# Antibody substitutions at the surface of a PqqD family protein

Target, a PqqD family protein from Rhodospirillales: MPLKQSYTRRQGITEREIDDVIFLVNPDTDALYHLNPVGAALWRLLKDRTNGKEAADLICKAFPDADPTTVKTDIVKLMAEFFDHQLITIAEE

Starting antibody Fv: VH: QVQLLESGAVLARPGTSVKISCKASGFIFTEYDFHWVKQRPGQGLEWIGGNELYSGSTMYDPKFQGRVTITADTSTSTVFMELSSLRSEDTAVYYCARAVARYNFYWGQGTLVTVSS VL: DIQMTQSPSSLSASVGDRVTITCKASQDIDNFLSWYQQKPEKAPKSLIYYAVILEDGVPSRFSGSGSGTDYTLTISSLQPEDFATYYCLQTYEDPLTFGGGTKVEIK

Backbone model:
């Protein structure tokens, strides 16, 4: 299944916190990427390796009041955005 | 600045082969999957096959199996499609498209292939 | 192979109309469905992926819905630039298969 591809953080991405809001900085572009709470949770999971299905399952447990279908959709969108902004890369295995 | 630039239009005779190219820029070539899509004049879209560069897998629609070969050259960030034993019904526009694990198709401009006797 | 049945094959509508296009898959495709817009002599343009996620830069009048086998593209208030042909694509399994297309024309 294409959505089972594992990803991990790209090397060299830095985190900055401004007024309790987390931003990711890609040093190659100097662009800032803002993380909402689900995005921050996903980013923490990406410290090791994860895929969209695994991440959605774990984040649903962390946000028990959230609708599981909405979380799954948000994770799919966040993974695509992280990949498109070169914040994550394909994980081996 | 994602770009997919396909090679120019081709006029070919029946029974010959054609090889068209799709040069990619603006993204990390080897982390994406690429797809070729056929559209005959006035008709719908038809998937031919694809290449998952990150896995090394190539896949084809059975209707084209044996006549189509999809390859890639990472040194030039170019994907190729070769179609052999051309027939009149192969007259079509051939699109390349880049995807993220089958999502978010970004399309090239298309290559017109005309097969005439 | 998964068959995608798209309907209607064509429709006529006026600016401001609500337009609904459907795709039915021959099996559950778990929201692995995308919507594309194609204008004459142009490449297709991505509108929606994962059944419901709007691509960046696509106007909010476009929306996707559905699950399982039944999926819908909705244009809430048709604009002059929306007259085009629309295609769905399932990406659940190979071979990838498009719907037959829906041509949206000016009434």
């Amino acid at each position: 299944m294409p959505l089972k591809q594992s990803y991990t953080r790209r090397q060299g991405i830095t985190e900055r916190e401004i007024d309790d809001v987390i931003f990711l900085v890609n040093p190659d572009t100097d662009a800032l990427y803002h993380l909402n709470p689900v995005g921050a949770a996903l980013w923490r999971l990406l410290k090791d390796r994860t895929n969209g299905k695994e991440a959605a399952d774990l984040i649903c447990k962390a946000f028990p009041d959230a609708d599981p279908t909405t979380v799954k959709t948000d994770i799919v969108k966040l993974m695509a955005e992280f990949f498109d902004h070169q914040l994550i890369t394909i994980a081996e295995e | 600045q994602v770009q997919l630039l396909e090679s120019g239009a081709v006029l070919a005779r029946p029974g010959t082969s054609v090889k068209i190219s799709c040069k990619a820029s603006g993204f990390i070539f080897t982390e994406y999957d690429f797809h070729w899509v056929k559209q005959r004049p006035g008709q719908g879209l038809e998937w031919i096959g694809g290449n998952e560069l990150y896995s090394g897998s190539t896949m084809y629609d059975p209707k084209f199996q044996g006549r189509v070969t999809i390859t890639a050259d990472t040194s030039t960030s170019t994907v190729f499609m070769e179609l052999s034993s051309l027939r009149s019904e192969d007259t079509a526009v051939y699109y390349c498209a880049r995807a993220v694990a089958r999502y978010n198709f970004y399309w090239g401009q298309g290559t017109l292939v005309t097969v005439s006797s | 192979d998964i068959q995608m049945t798209q309907s209607p094959s064509s429709l006529s509508a006026s600016v401001g109309d609500r337009v609904t296009i459907t795709c039915k898959a021959s099996q559950d495709i778990d929201n692995f469905l995308s919507w594309y817009q194609q204008k004459p002599e142009k490449a297709p343009k991505s509108l929606i992926y994962y059944a419901v996620i709007l691509e960046d830069g696509v106007p909010s009048r476009f929306s996707g819905s559905g699950s399982g086998t039944d999926y819908t593209l909705t244009i809430s208030s048709l604009q002059p630039e929306d007259f085009a042909t629309y295609y769905c694509l399932q990406t659940y399994e190979d071979p990838l298969t498009f719907g037959g297309g829906t041509k949206v024309e000016i009434k």

The site combined a helical stretch of the target, including Lys72, Thr73, Val76, Lys77, Ala80 and Phe83, with the N-terminal residues, loop residue Arg10 and strand residues Thr89 and Ile90. Antibody residues carry the prefix H: (heavy) or L: (light), and unprefixed residues belong to the target. Numbering is sequential along each chain.

All structures and binding effects described here were predicted rather than measured. Each step was compared with its parent, the best design up to that point.

## 1. H:I28A

H:I28A, in CDR-H1, ranked worse than the starting design and was dropped. The isoleucine had only grazed Arg10 and Gln86, and alanine made no steady contact. Even this marginal contact may have been useful, or the larger side chain may have supported the loop.

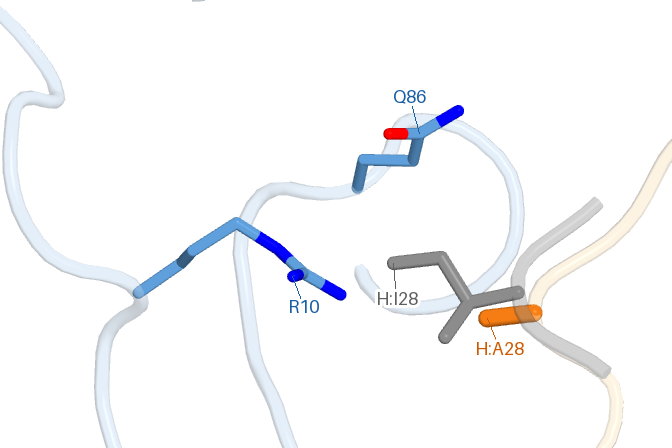
H:I28A near Arg10 and Gln86, with the old side chain gray, the new one orange and target residues blue. These views use one predicted model apiece and draw its polar contacts as dashes; some don't hold up in repeat predictions, and the text doesn't count them.

## 2. L:D30Y

Predicted affinity decreased with L:D30Y in CDR-L1. The aspartate had formed a salt bridge with Lys72, whereas tyrosine found no lasting partner. A small, charged group apparently suited this spot better than an aromatic ring, and the aspartate stayed.

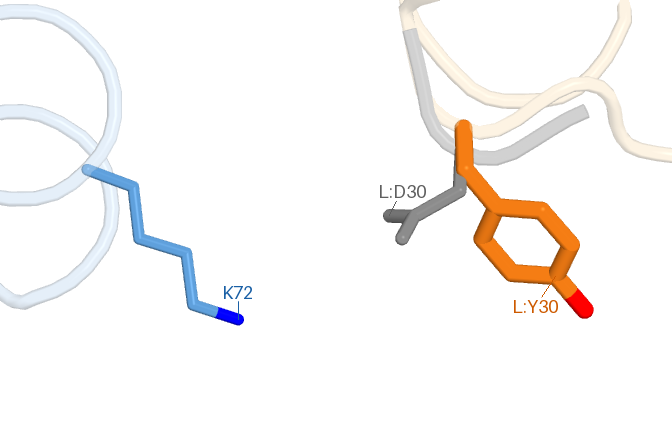
L:D30Y beside target Lys72.

## 3. H:I28D, H:A101S and L:Y49F

Together, H:I28D, H:A101S and L:Y49F ranked far worse and were discarded. H:Asp28 only brushed Arg10. In CDR-H3, H:Ser101 exchanged alanine's packing against Pro2 for a hydrogen bond to Tyr7, while framework residue L:Phe49 still rested on Ala80. These modest contact changes did not explain so large a loss or single out a cause.

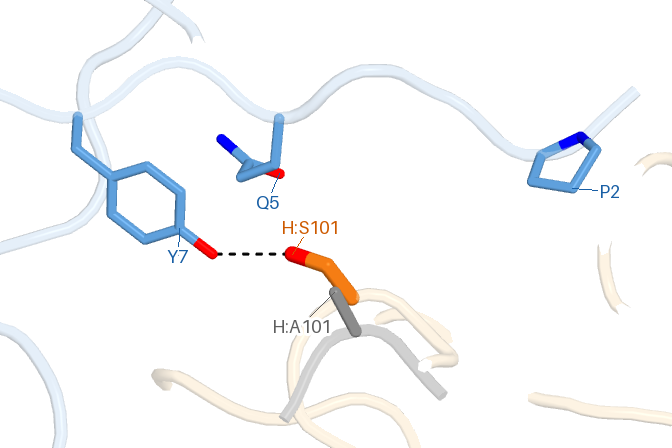
H:A101S with target Pro2, Gln5 and Tyr7.

## 4. H:E31I, H:A101Y and L:I53D

Combining H:E31I, H:A101Y and L:I53D decreased predicted affinity sharply, so the parent stood. In the parent, H:Glu31 paired with Arg10, hydrogen-bonded to Thr89 and touched Phe83; H:Ala101 met Pro2; and L:Ile53 lay against Thr73, Val76 and Lys77. The variant could not be placed reliably on the target. Removing a salt bridge, adding bulk and putting charge into a packed contact were all plausible costs.

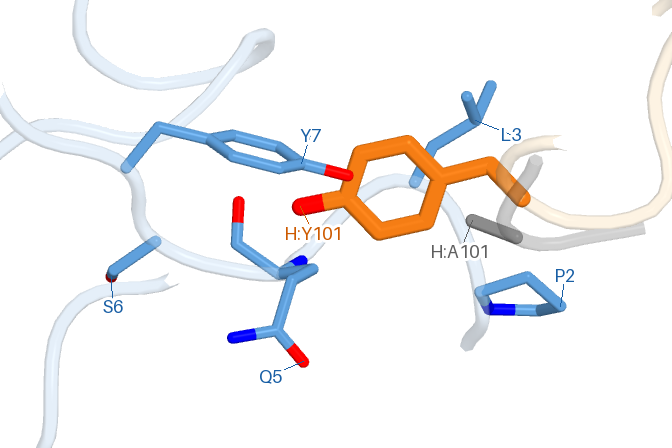
H:A101Y laid onto the parent's pose, with target Pro2, Leu3, Gln5, Ser6 and Tyr7.

## 5. L:I53T

The CDR-L2 substitution L:I53T ranked worse and was not kept. Of isoleucine's three partners, Thr73, Val76 and Lys77, threonine retained only Lys77. Neighbouring L:Val52 picked up Thr73, but this apparently did not make up for a smaller, more polar side chain against the helix.

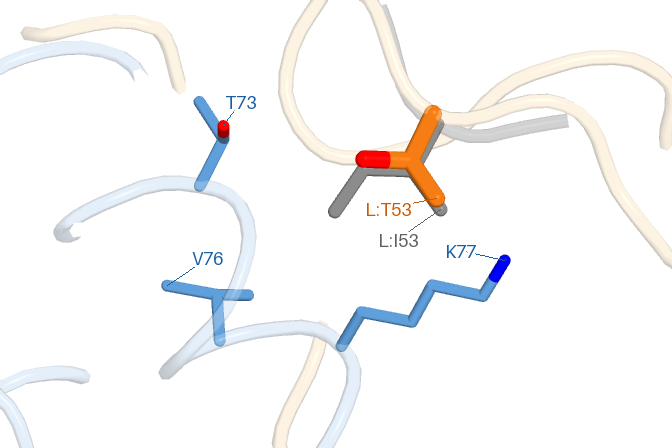
L:I53T with target Thr73, Val76 and Lys77.

## 6. H:V100F and L:F32V

Predicted affinity increased with H:V100F and L:F32V, and this design became the parent. H:Val100 had packed only against Phe83, while phenylalanine also reached Pro2, Tyr7, Met79 and Ala80. L:Phe32 had covered Met1 and Leu3, but valine scarcely reached Met1. Elsewhere, L:Tyr49 gained contact with Val76. The new ring probably filled a hydrophobic patch between the helix and the N-terminal segment, although this step did not separate the two substitutions.

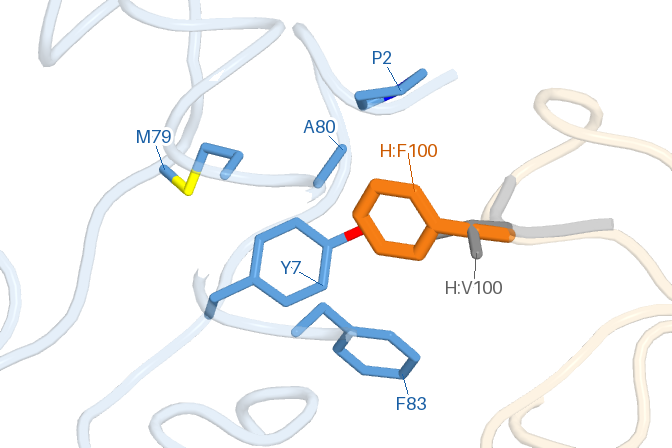
H:V100F among target Pro2, Tyr7, Met79, Ala80 and Phe83.

## 7. H:F34M

H:F34M left the ranking essentially unchanged. Neither phenylalanine nor methionine at this CDR-H1 position engaged the target steadily, consistent with a tolerated exchange of hydrophobic side chains. The parent kept H:Phe34.

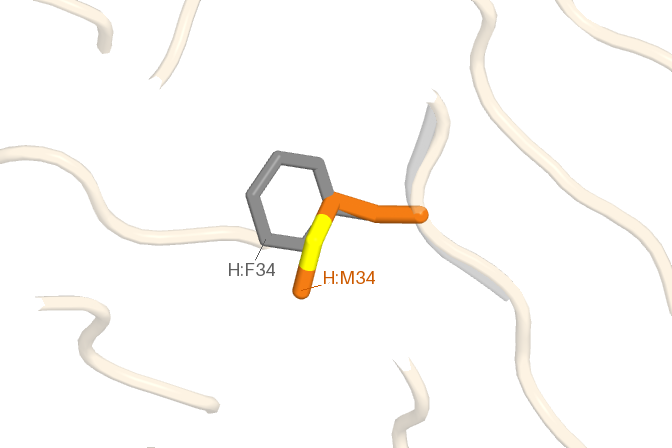
H:F34M, with no target residue near enough to show.

## 8. H:T58V, H:R102K and L:A51T

The design with H:T58V, H:R102K and L:A51T ranked better, and all three were carried forward. None of these positions had a steady target contact before or after. Elsewhere, L:Asp30 traded its Lys72 salt bridge for a hydrogen bond to the Met1 backbone, and H:Tyr103 lost contact with Pro2. An indirect effect on loop shape was possible, but the contacts gave no clear reason for the gain.

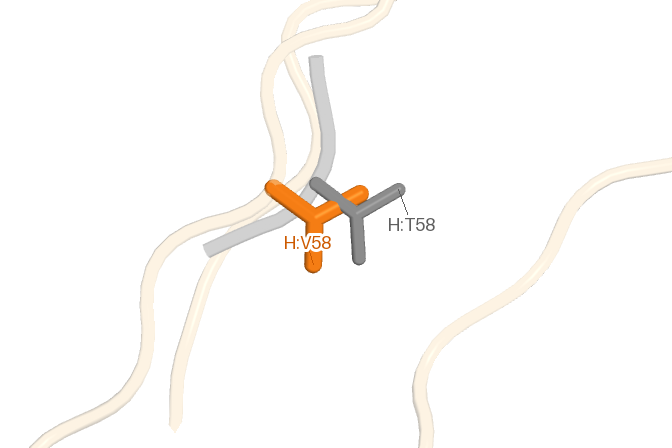
H:T58V, with no target residue in close range.

## 9. H:E31Y and H:Y32I

A large decrease in predicted affinity followed H:E31Y and H:Y32I, and neither was retained. H:Tyr31 lay against Phe83, Thr89 and Ile90 but lacked glutamate's salt bridge to Arg10 and hydrogen bond to Thr89. H:Ile32 lost the contact that tyrosine had made with Phe83. The pose also shifted, rearranging contacts near the target's N-terminus. Packing seemed a poor replacement for the polar interactions, though either substitution could have driven the loss.

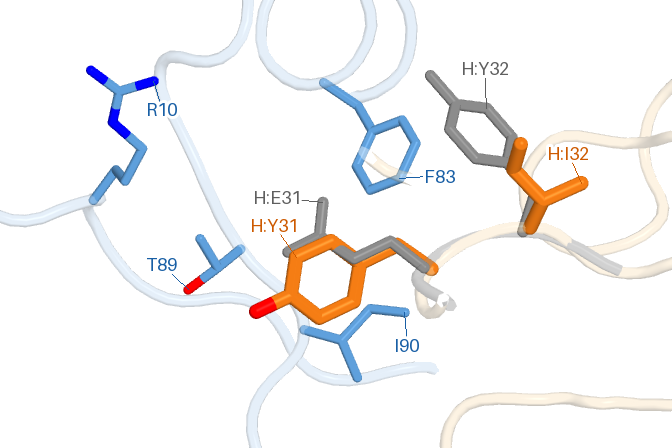
H:E31Y and H:Y32I with target Arg10, Phe83, Thr89 and Ile90.

## 10. H:F100L

H:F100L ranked far worse, so phenylalanine remained. Leucine held on to Ala80 and Phe83 but no longer reached Leu3, Tyr7 or Met79. As a lone substitution, it suggested that hydrophobicity was not enough here: the patch seemed to need the breadth of an aromatic ring.

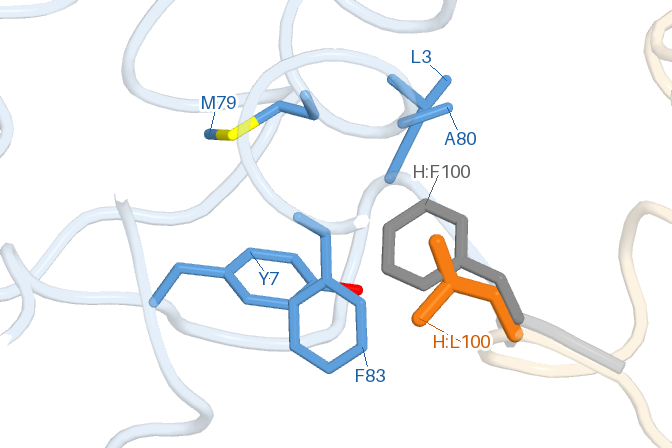
H:F100L with target Leu3, Tyr7, Met79, Ala80 and Phe83.

## 11. L:I53M

With L:I53M, predicted affinity decreased greatly, and the parent was retained. Like threonine earlier, methionine kept Lys77 and lost Thr73 and Val76. H:Ala101 gained contacts with Met1, while H:Phe100 and H:Tyr103 lost Leu3. Isoleucine probably fitted the helix by being both branched and nonpolar, a combination that neither replacement offered.

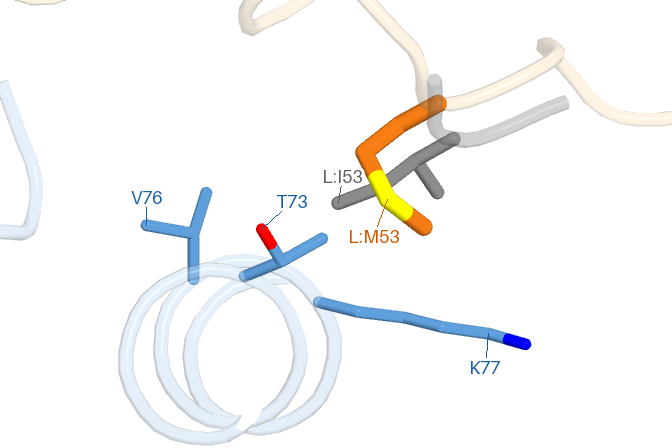
L:I53M beside target Thr73, Val76 and Lys77.

## 12. H:Y103P

In CDR-H3, H:Y103P ranked worse and was set aside. Tyrosine had packed against Leu3 and Val76, whereas proline met only Pro2. L:Tyr49 also lost Val76, H:Phe100 lost Leu3, and the hydrogen bond from L:Asp30 to Met1 disappeared. Proline may have been too short to reach the helix, or its rigid backbone may have altered the loop.

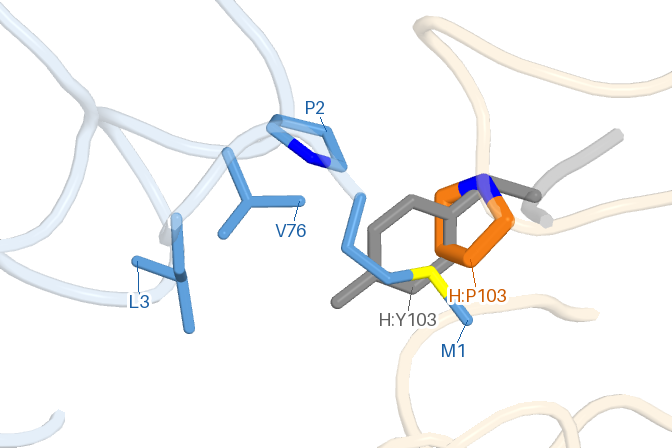
H:Y103P with target Met1, Pro2, Leu3 and Val76.

## 13. H:Y103L

H:Y103L increased predicted affinity and was taken into the parent. Leucine exchanged tyrosine's Leu3 contact for Pro2 and, unlike proline, kept Val76. L:Val32 and L:Tyr50 also gained Pro2, and L:Val52 gained Thr73. A medium-sized hydrophobic side chain may have let the light chain settle closer while still reaching the helix itself.

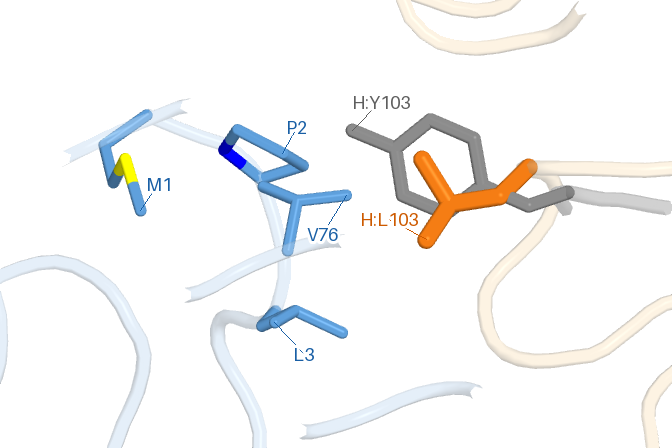
H:Y103L with target Met1, Pro2, Leu3 and Val76.

## 14. H:E31R and H:F100Y

The pair H:E31R and H:F100Y ranked far worse and was dropped. H:Arg31 still touched Phe83, but it lost the Thr89 hydrogen bond and put a positive charge near Arg10 where the salt bridge had been. H:Tyr100 preserved most of the ring's contacts, swapping Leu3 for Pro2 and adding a hydrogen bond to Tyr7. Charge repulsion was the likelier cause, although a cost from the added hydroxyl could not be excluded.

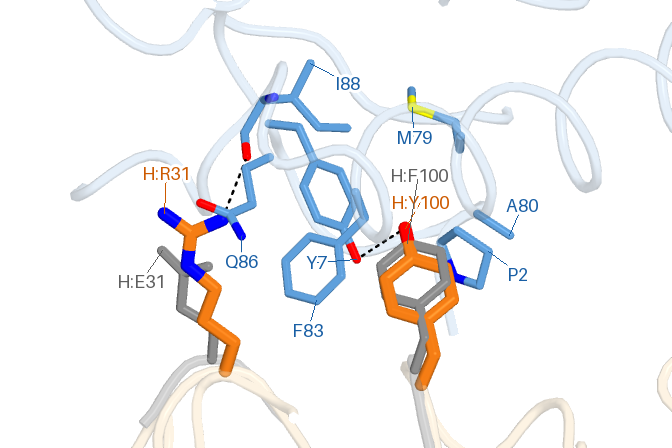
H:F100Y and H:E31R with target residues including Pro2, Tyr7, Met79, Ala80 and Phe83.

## 15. H:A101V and L:Y50F

Predicted affinity decreased after H:A101V and L:Y50F, leaving the parent in place. H:Ala101 had skimmed Leu3 and Tyr7, and valine touched Gln5 and Tyr7 just as lightly. L:Phe50 kept Thr73 and Val76 but contacted Lys72 instead of Pro2. L:Asp30 regained its Lys72 salt bridge, while H:Tyr54 lost Gln5 and L:Tyr49 lost Val76. These mixed changes pointed clearly to neither substitution.

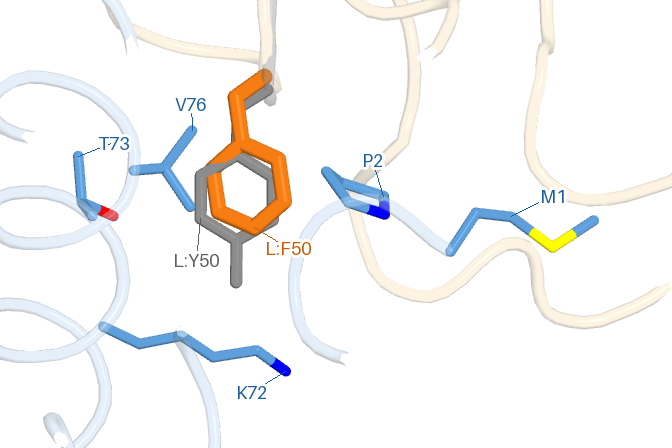
L:Y50F with target Met1, Pro2, Lys72, Thr73 and Val76.

## The resulting design

The best design overall came from step 13 and ranked far better than the start, with a confidently predicted interface. It carried H:T58V, H:V100F, H:R102K, H:Y103L, L:F32V and L:A51T.

Final Fv: VH: QVQLLESGAVLARPGTSVKISCKASGFIFTEYDFHWVKQRPGQGLEWIGGNELYSGSVMYDPKFQGRVTITADTSTSTVFMELSSLRSEDTAVYYCARAFAKLNFYWGQGTLVTVSS VL: DIQMTQSPSSLSASVGDRVTITCKASQDIDNVLSWYQQKPEKAPKSLIYYTVILEDGVPSRFSGSGSGTDYTLTISSLQPEDFATYYCLQTYEDPLTFGGGTKVEIK

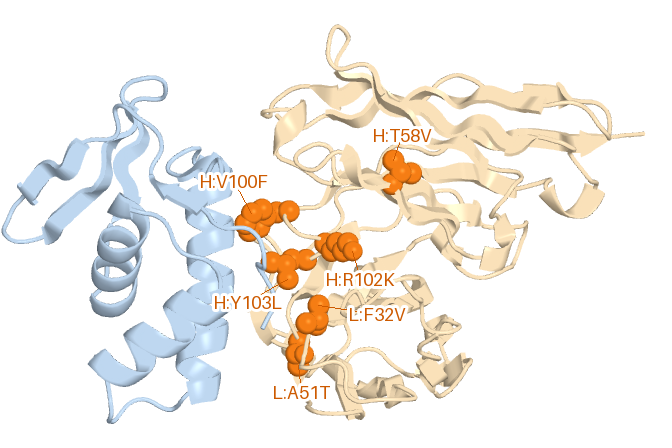
The final complex, with the target pale blue, the antibody pale orange and side chains that differ from the start as orange spheres.

## What the predictions favored

The predictions favored a hydrophobic centre built from particular shapes: phenylalanine at H:100 spanning Leu3, Tyr7, Met79, Ala80 and Phe83; leucine at H:103 linking Pro2 and Val76; and isoleucine at L:53 against Thr73, Val76 and Lys77.

Around this centre, they favored isoleucine at H:28 and aspartate at L:30, which could engage either Lys72 or the Met1 backbone. The best design also kept acidic H:Glu31 opposite Arg10, with H:Tyr32, L:Tyr49 and L:Tyr50 along the helix, although these four were only ever changed in combination with other substitutions.

The predictions argued against leucine at H:100, proline at H:103, threonine or methionine at L:53, alanine at H:28, tyrosine at L:30 and, probably, a neutral or positive side chain at H:31 facing Arg10.